# Reading a minibinder's interface with a Rhodoferax STAS/SEC14 protein

The starting design is an 86-residue minibinder that rests two helices against a STAS/SEC14 domain-containing protein from Rhodoferax.

Target: MAYTINWERNGAYICYQDRVTFAEFMGAVLEIHADINYITTKYVIHDMLAASELDFSGLDMTAMVAHELGARFTNPGVRPAVVSSDPNMEASTRAFSDLTRLEVGFFSTVAQARAWVTAAPAQ

Starting design: NDDEELEEEELKKLEKIDEGFQKQIKNNKKHLKELRKKKKKKEEKKDEDDKDDISELEKMIKYLERVIVKVQEVQKEQILEFLQKQ

Co-folded model of the target and the binder:
């Protein structure tokens, strides 16, 4: 299994490990969106530091954007964060953020992501 | 034909966006059914401590009812906007 979803009191923490494809990442996202806990979730942290390989050659940005926009009506306040050292993942995260007009955090450590998702949003 | 290829590409994007809305509508309808069932079970127990839980379930049910309607409206607006551009 390339990911483990850990439901926390106020959010979800997903630990990715070994080889992770876009299809598996998309599966994790859809699983989170379909869970009843998502209705009250305040953050989602995608921790990719333990992944030995990130293979997003199958990336479908339109599909990611479409499902995120749909999910936003259920819970518009969710703060998504990605934890990775991969510059391609950073570029994909920024593209996703621009297309959805949503603030998506990108950090190199889990501690940084946790600080950001628990901070009060500007405004 | 470049114009026809562009229209086909835009239609595919619209279809993917529509699928995203349909998926969320399905998820929310499933949750609505589950929450209504959970509320009914708590009402049958008649436990006074469950009155706050029932109130929270009712808020979530009403919220999901509004969200489902809103997403369906946005879905229709996206389709109409595409057709009007053609």
């Amino acid at each position: 299994m390339a990911y483990t979803i850990n439901w926390e009191r106020n959010g979800a923490y997903i630990c990715y490990q070994d080889r992770v494809t876009f299809a598996e990442f998309m599966g994790a996202v859809l699983e989170i969106h379909a869970d009843i806990n998502y209705i009250t979730t305040k953050y989602v942290i995608h921790d990719m530091l333990a992944a030995s390989e990130l293979d997003f050659s199958g990336l479908d940005m339109t599909a990611m954007v479409a499902h995120e926009l749909g999910a936003r009506f259920t819970n518009p306040g969710v703060r998504p964060a990605v934890v990775s050292s991969d510059p391609n993942m950073e570029a994909s995260t920024r593209a996703f953020s621009d297309l959805t007009r949503l603030e998506v955090g990108f950090f190199s450590t889990v501690a940084q992501a946790r600080a950001w998702v628990t901070a009060a949003p500007a405004q | 034909n470049d114009d026809e290829e562009l229209e086909e590409e835009e239609l595919k994007k619209l279809e993917k966006i529509d699928e995203g809305f349909q998926k969320q509508i399905k998820n929310n309808k499933k949750h609505l059914k589950e929450l209504r069932k959970k509320k009914k079970k708590k009402e049958e127990k008649k436990d006074e401590d469950d009155k706050d839980d029932i109130s929270e379930l009712e808020k979530m049910i009403k919220y999901l009812e509004r969200v489902i309607v809103k997403v369906q409206e946005v879905q229709k607006e996206q389709i109409l906007e595409f057709l009007q551009k053609q």

Binder helix 1 runs from target D60 and T62, past T74, to A34 and I36. Helix 2 lies against target I39, F73 and T74. Every structure and outcome here is a computed prediction, not a laboratory measurement.

## N28→E

Q: What happens with glutamate at binder position 28, in helix 1?

A: It is predicted to weaken binding greatly. N28 hydrogen-bonds to target T74, whereas the variant cannot be placed reliably. The longer side chain may not fit.

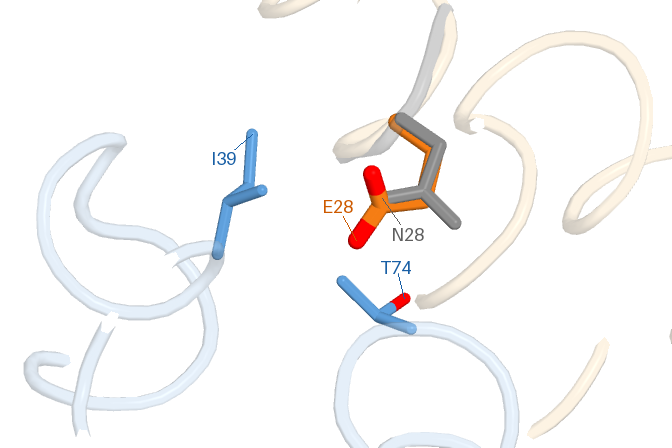
N28→E overlaid on the earlier pose near target I39 and T74, with the old side chain gray, the new one orange and target residues blue. Throughout, dashed lines are the polar contacts of just the one model drawn; the text counts only contacts that most of the models share.

## H31→N

Q: How does asparagine compare with histidine one turn along?

A: Predicted binding strengthens greatly, making this design the running best. N31 keeps the hydrogen bond to the target's A34 backbone and still touches I36, but leaves D35 and I39. Binder Q24 gains a hydrogen bond to the target's H33 backbone, so the smaller residue may let helix 1 settle better.

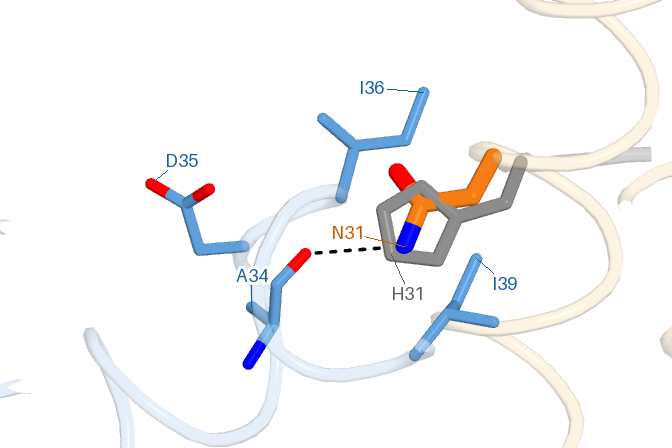
H31→N beside target A34, D35, I36 and I39.

## I17→F

Q: What does an aromatic ring do at binder position 17?

A: Predicted binding stays about the same, so I17 remains. Isoleucine only grazes target A66, while phenylalanine lies against V65, A66 and L69. More contact does not automatically help.

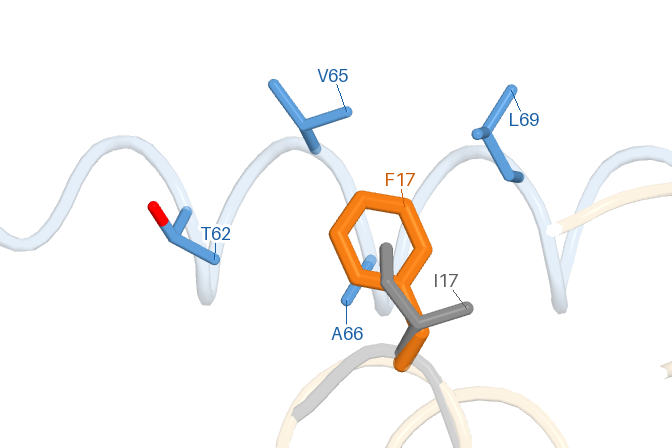
I17→F near target V65, A66 and L69.

## N28→H and Y63→L

Q: What if helix 1 takes histidine at 28 and helix 2 takes leucine at 63?

A: The pair is predicted to weaken binding sharply. Both original residues hydrogen-bond to target T74, and the variant finds no dependable placement. Either change could be responsible.

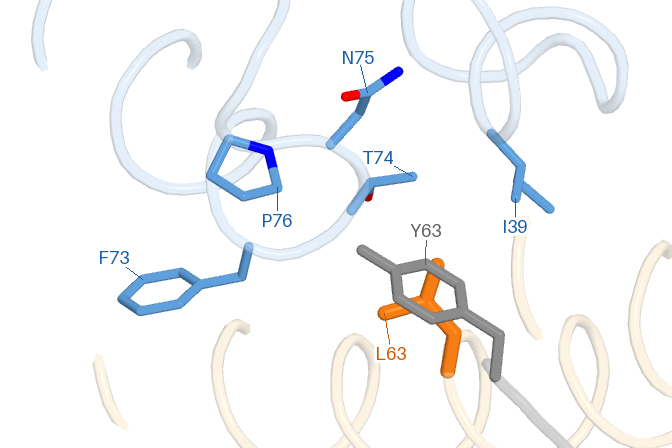
Y63→L near target I39, F73 and T74.

## K16→N and E19→V

Q: How do asparagine at 16 and valine at 19 fare in helix 1?

A: Together they weaken predicted binding. N16 still touches target T62 but loses the salt bridge to D60, and V19, like E19, only brushes target H67. Binder V67 also leaves target F73. The lost charge pairing is a plausible cause, though not isolated.

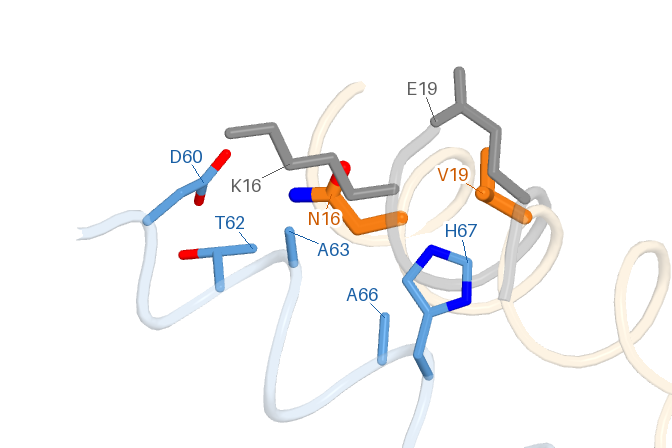
K16→N and E19→V near target D60, T62 and H67.

## Q24→R

Q: What follows from arginine at binder position 24?

A: Binding is predicted to weaken greatly. Q24 nestles against target G70 and A71 while hydrogen-bonding to T74 and the H33 backbone. With arginine the binder's placement becomes uncertain, perhaps because this site cannot hold a long, charged side chain.

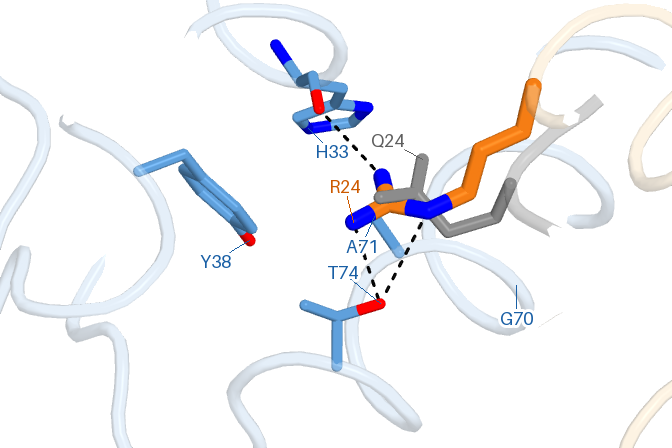
Q24→R among target H33, G70, A71 and T74.

## V71→I

Q: Does isoleucine's extra carbon matter at 71 in helix 2?

A: It is predicted to strengthen binding, and joins N31 in the running best. Valine and isoleucine both touch target F73, and binder V67 now reaches target T74. The larger side chain may fit the ring more snugly.

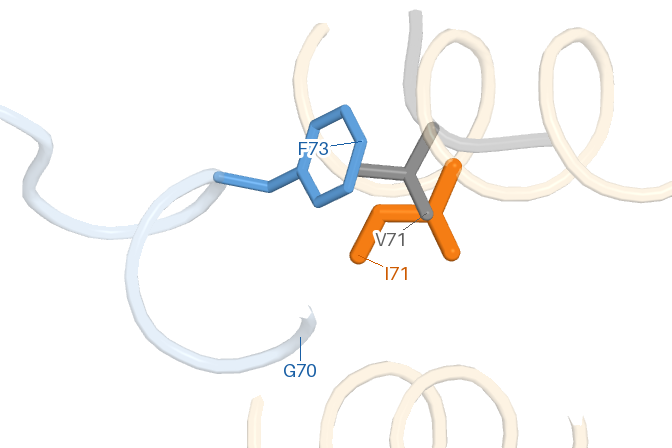
V71→I beside target G70 and F73.

## L64→Y

Q: How does tyrosine suit position 64 of the same helix?

A: Predicted binding weakens sharply. Y64 keeps leucine's contact with target I39 and adds I36. However, binder F21 leaves target F73, and binder Q24 trades its hydrogen bonds to target T74 and the H33 backbone for the H33 side chain. The bulky ring may shift the whole binder.

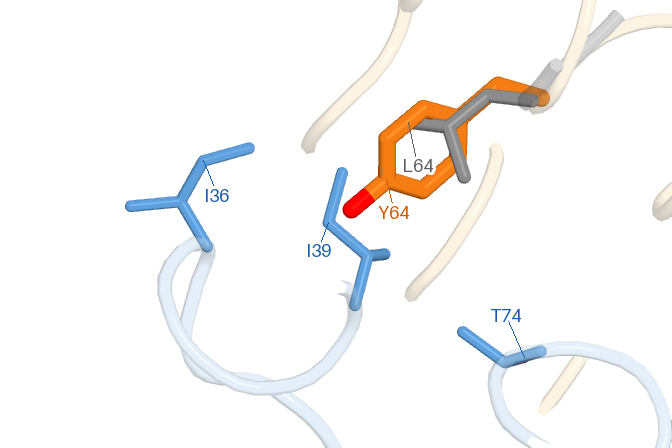
L64→Y near target I36, I39 and T74.

## Q24→E and N27→L

Q: What about glutamate at binder position 24 with leucine at 27?

A: This design is predicted to bind far more weakly. Position 27 adds target H33 to its A34 contact, but E24 loses the hydrogen bonds to target H33 and T74. Glutamate lacks glutamine's hydrogen-bond donor, which may contribute.

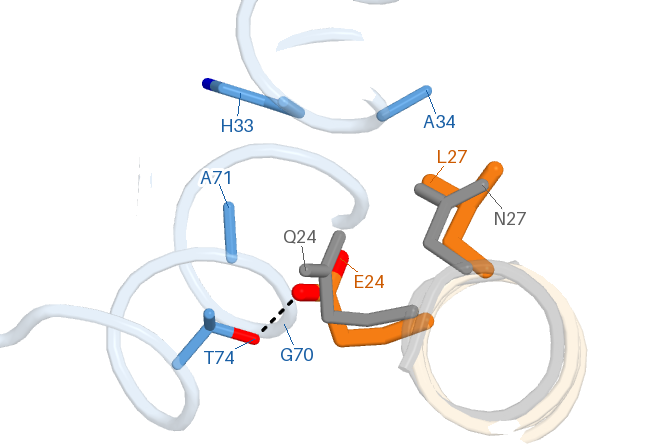
Q24→E and N27→L near target H33, A34 and T74.

## F21→Y

Q: What does adding a hydroxyl to binder F21 do?

A: It leaves predicted binding essentially unchanged, and F21 stays. Either ring covers target L69, G70 and F73, suggesting that the ring is what counts.

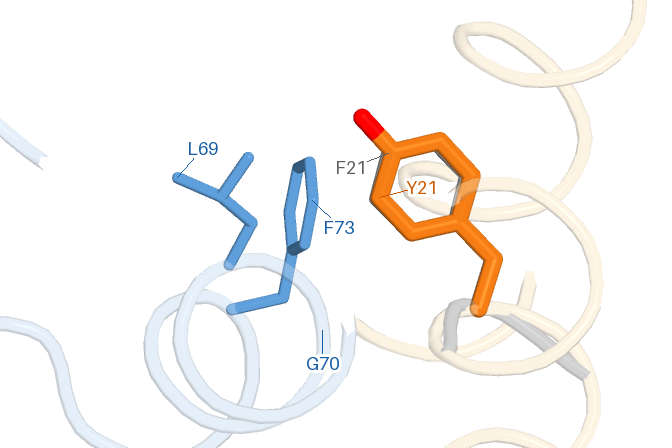
F21→Y against target L69, G70 and F73.

## K13→T

Q: What if threonine replaces lysine at 13 in helix 1?

A: Predicted binding holds level, and the change is not kept. Neither residue makes lasting contact with the target.

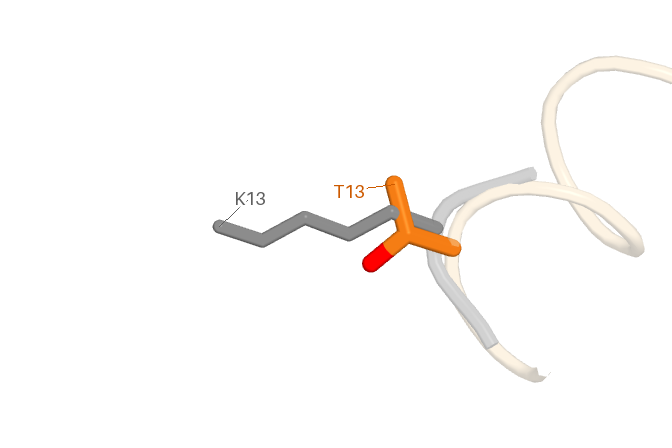
K13→T, with no target residue close enough to draw.

## N31→H and V67→A

Q: How does the binder fare with histidine back at 31 and alanine at 67?

A: The combination is predicted to weaken binding greatly. H31 regains target I39, while A67 keeps target F73 but loses T74. Binder F21 slides from target L69 and F73 toward A66. The earlier result at 31 implicates histidine, though alanine may contribute.

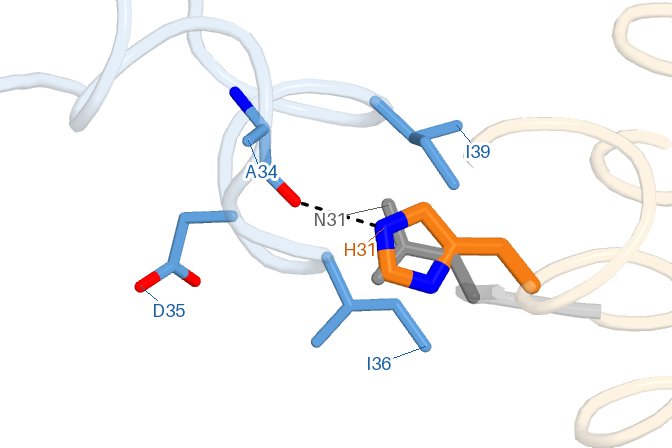
N31→H beside target A34, I36 and I39.

## L35→M and Y63→G

Q: What comes of methionine at binder position 35 and glycine at 63?

A: Weaker binding is predicted. M35 touches target I36 as leucine does, but G63 gives up tyrosine's contact with target I39 and its hydrogen bond to the T74 backbone. Losing the tyrosine seems the likelier cause.

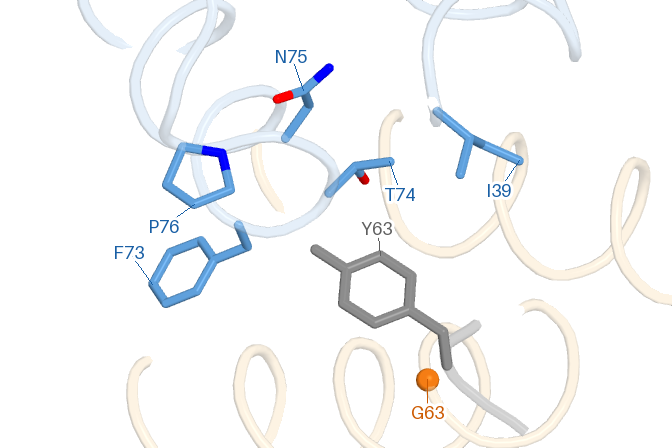
Y63→G near target I39, F73 and T74.

## V67→M

Q: How does methionine compare with valine at 67 in helix 2?

A: It is predicted to weaken binding. M67 retains target F73 but loses T74, so a compact, branched side chain may fit this spot better.

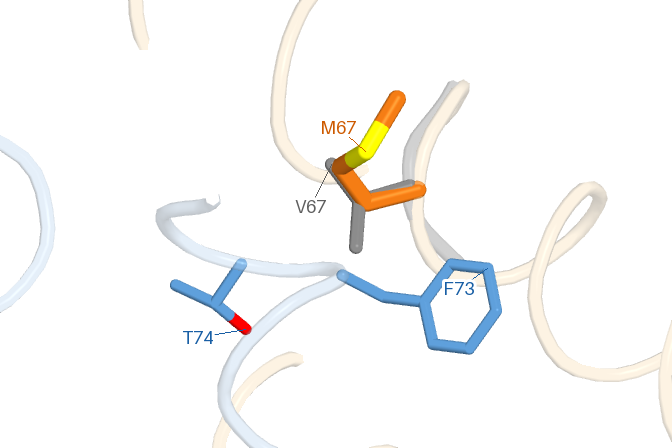
V67→M beside target F73 and T74.

## E19→F and G20→A

Q: What happens with phenylalanine at 19 and alanine at 20 in helix 1?

A: The pair is predicted to strengthen binding, and both enter the running best. The old residues only skim the target, whereas F19 rests on target H67 and A20 meets target A66 and H67. Binder K23 also gains target L30. Added nonpolar contact probably helps, though neither change can be credited alone.

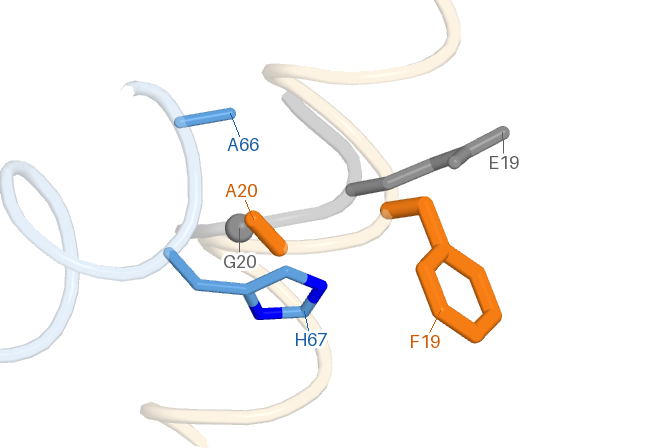
E19→F and G20→A beside target A66 and H67.

## E65→Q

Q: What is the effect of glutamine at 65 in helix 2?

A: Predicted binding weakens. Neither residue contacts the target consistently. Binder Q24 loses its hydrogen bond to the target's H33 backbone, but the contacts do not explain why.

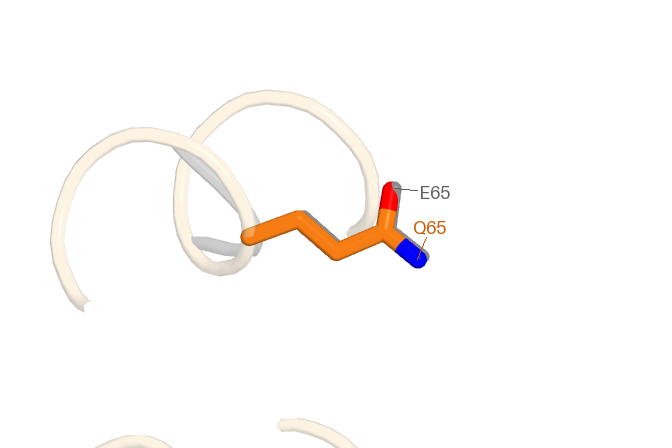
E65→Q, with no target residue near enough to show.

## A20→G and Q24→E

Q: What if binder position 20 returns to glycine while 24 becomes glutamate?

A: A large loss of binding is predicted. G20 only grazes target A66 and H67, and E24 keeps the hydrogen bond to target T74 but not to the H33 backbone. Both losses may matter.

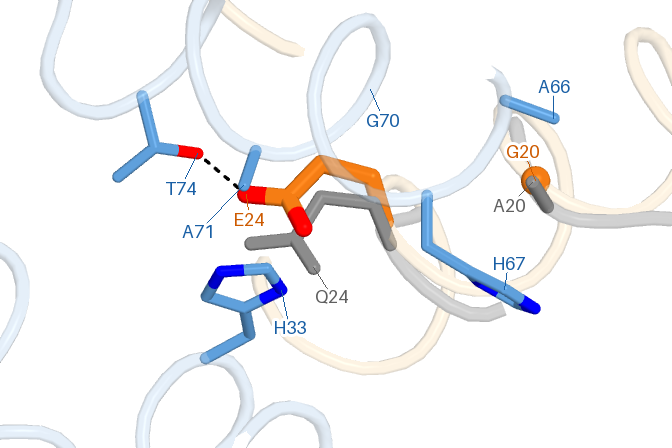
A20→G and Q24→E near target H33, A66, H67 and T74.

## N28→D

Q: How does aspartate do at binder position 28?

A: Predicted binding is about unchanged, so N28 stays. D28 keeps the hydrogen bond to target T74 and also rests against it. This suggests that glutamate's earlier problem is length more than charge, although the surrounding design differs.

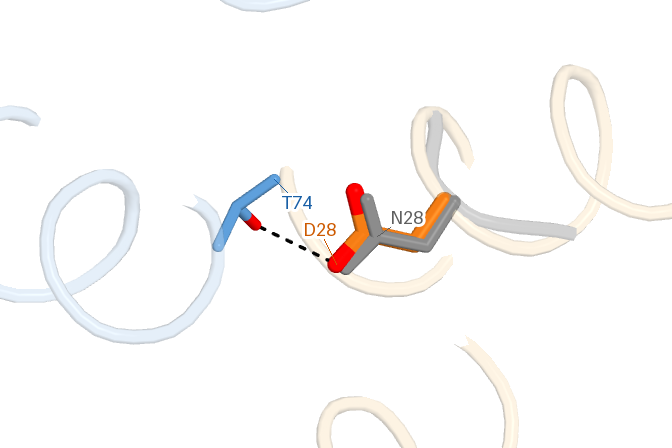
N28→D beside target T74.

## The overall best and what the target wants

Best design: NDDEELEEEELKKLEKIDFAFQKQIKNNKKNLKELRKKKKKKEEKKDEDDKDDISELEKMIKYLERVIVKIQEVQKEQILEFLQKQ

It carries E19→F, G20→A, H31→N and V71→I. Its interface is modelled with confidence, and it is predicted to bind far more strongly than the start.

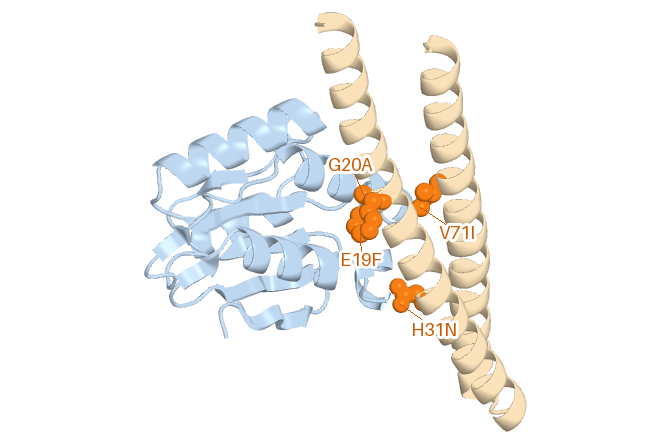
The final complex, with the target pale blue, the binder pale orange and the changed side chains as orange spheres.

The predictions favor a precisely sized polar center on binder helix 1: glutamine at 24 bridging target H33 and T74, asparagine or aspartate at 28 for target T74, and asparagine over histidine at 31 for the target's A34 backbone.

Around it they favor nonpolar contact: F19 with A20 at target H67, an aromatic ring at 21, and branched V67 and I71 against target F73. Binder K16, paired with target D60, and Y63, bonded to the target's T74 backbone, look worth keeping, though neither is changed alone.

They disfavor arginine and probably glutamate at binder position 24, larger residues at 28, tyrosine at 64 and methionine at 67. New contacts are not expected to help if they come at the cost of the central hydrogen bonds.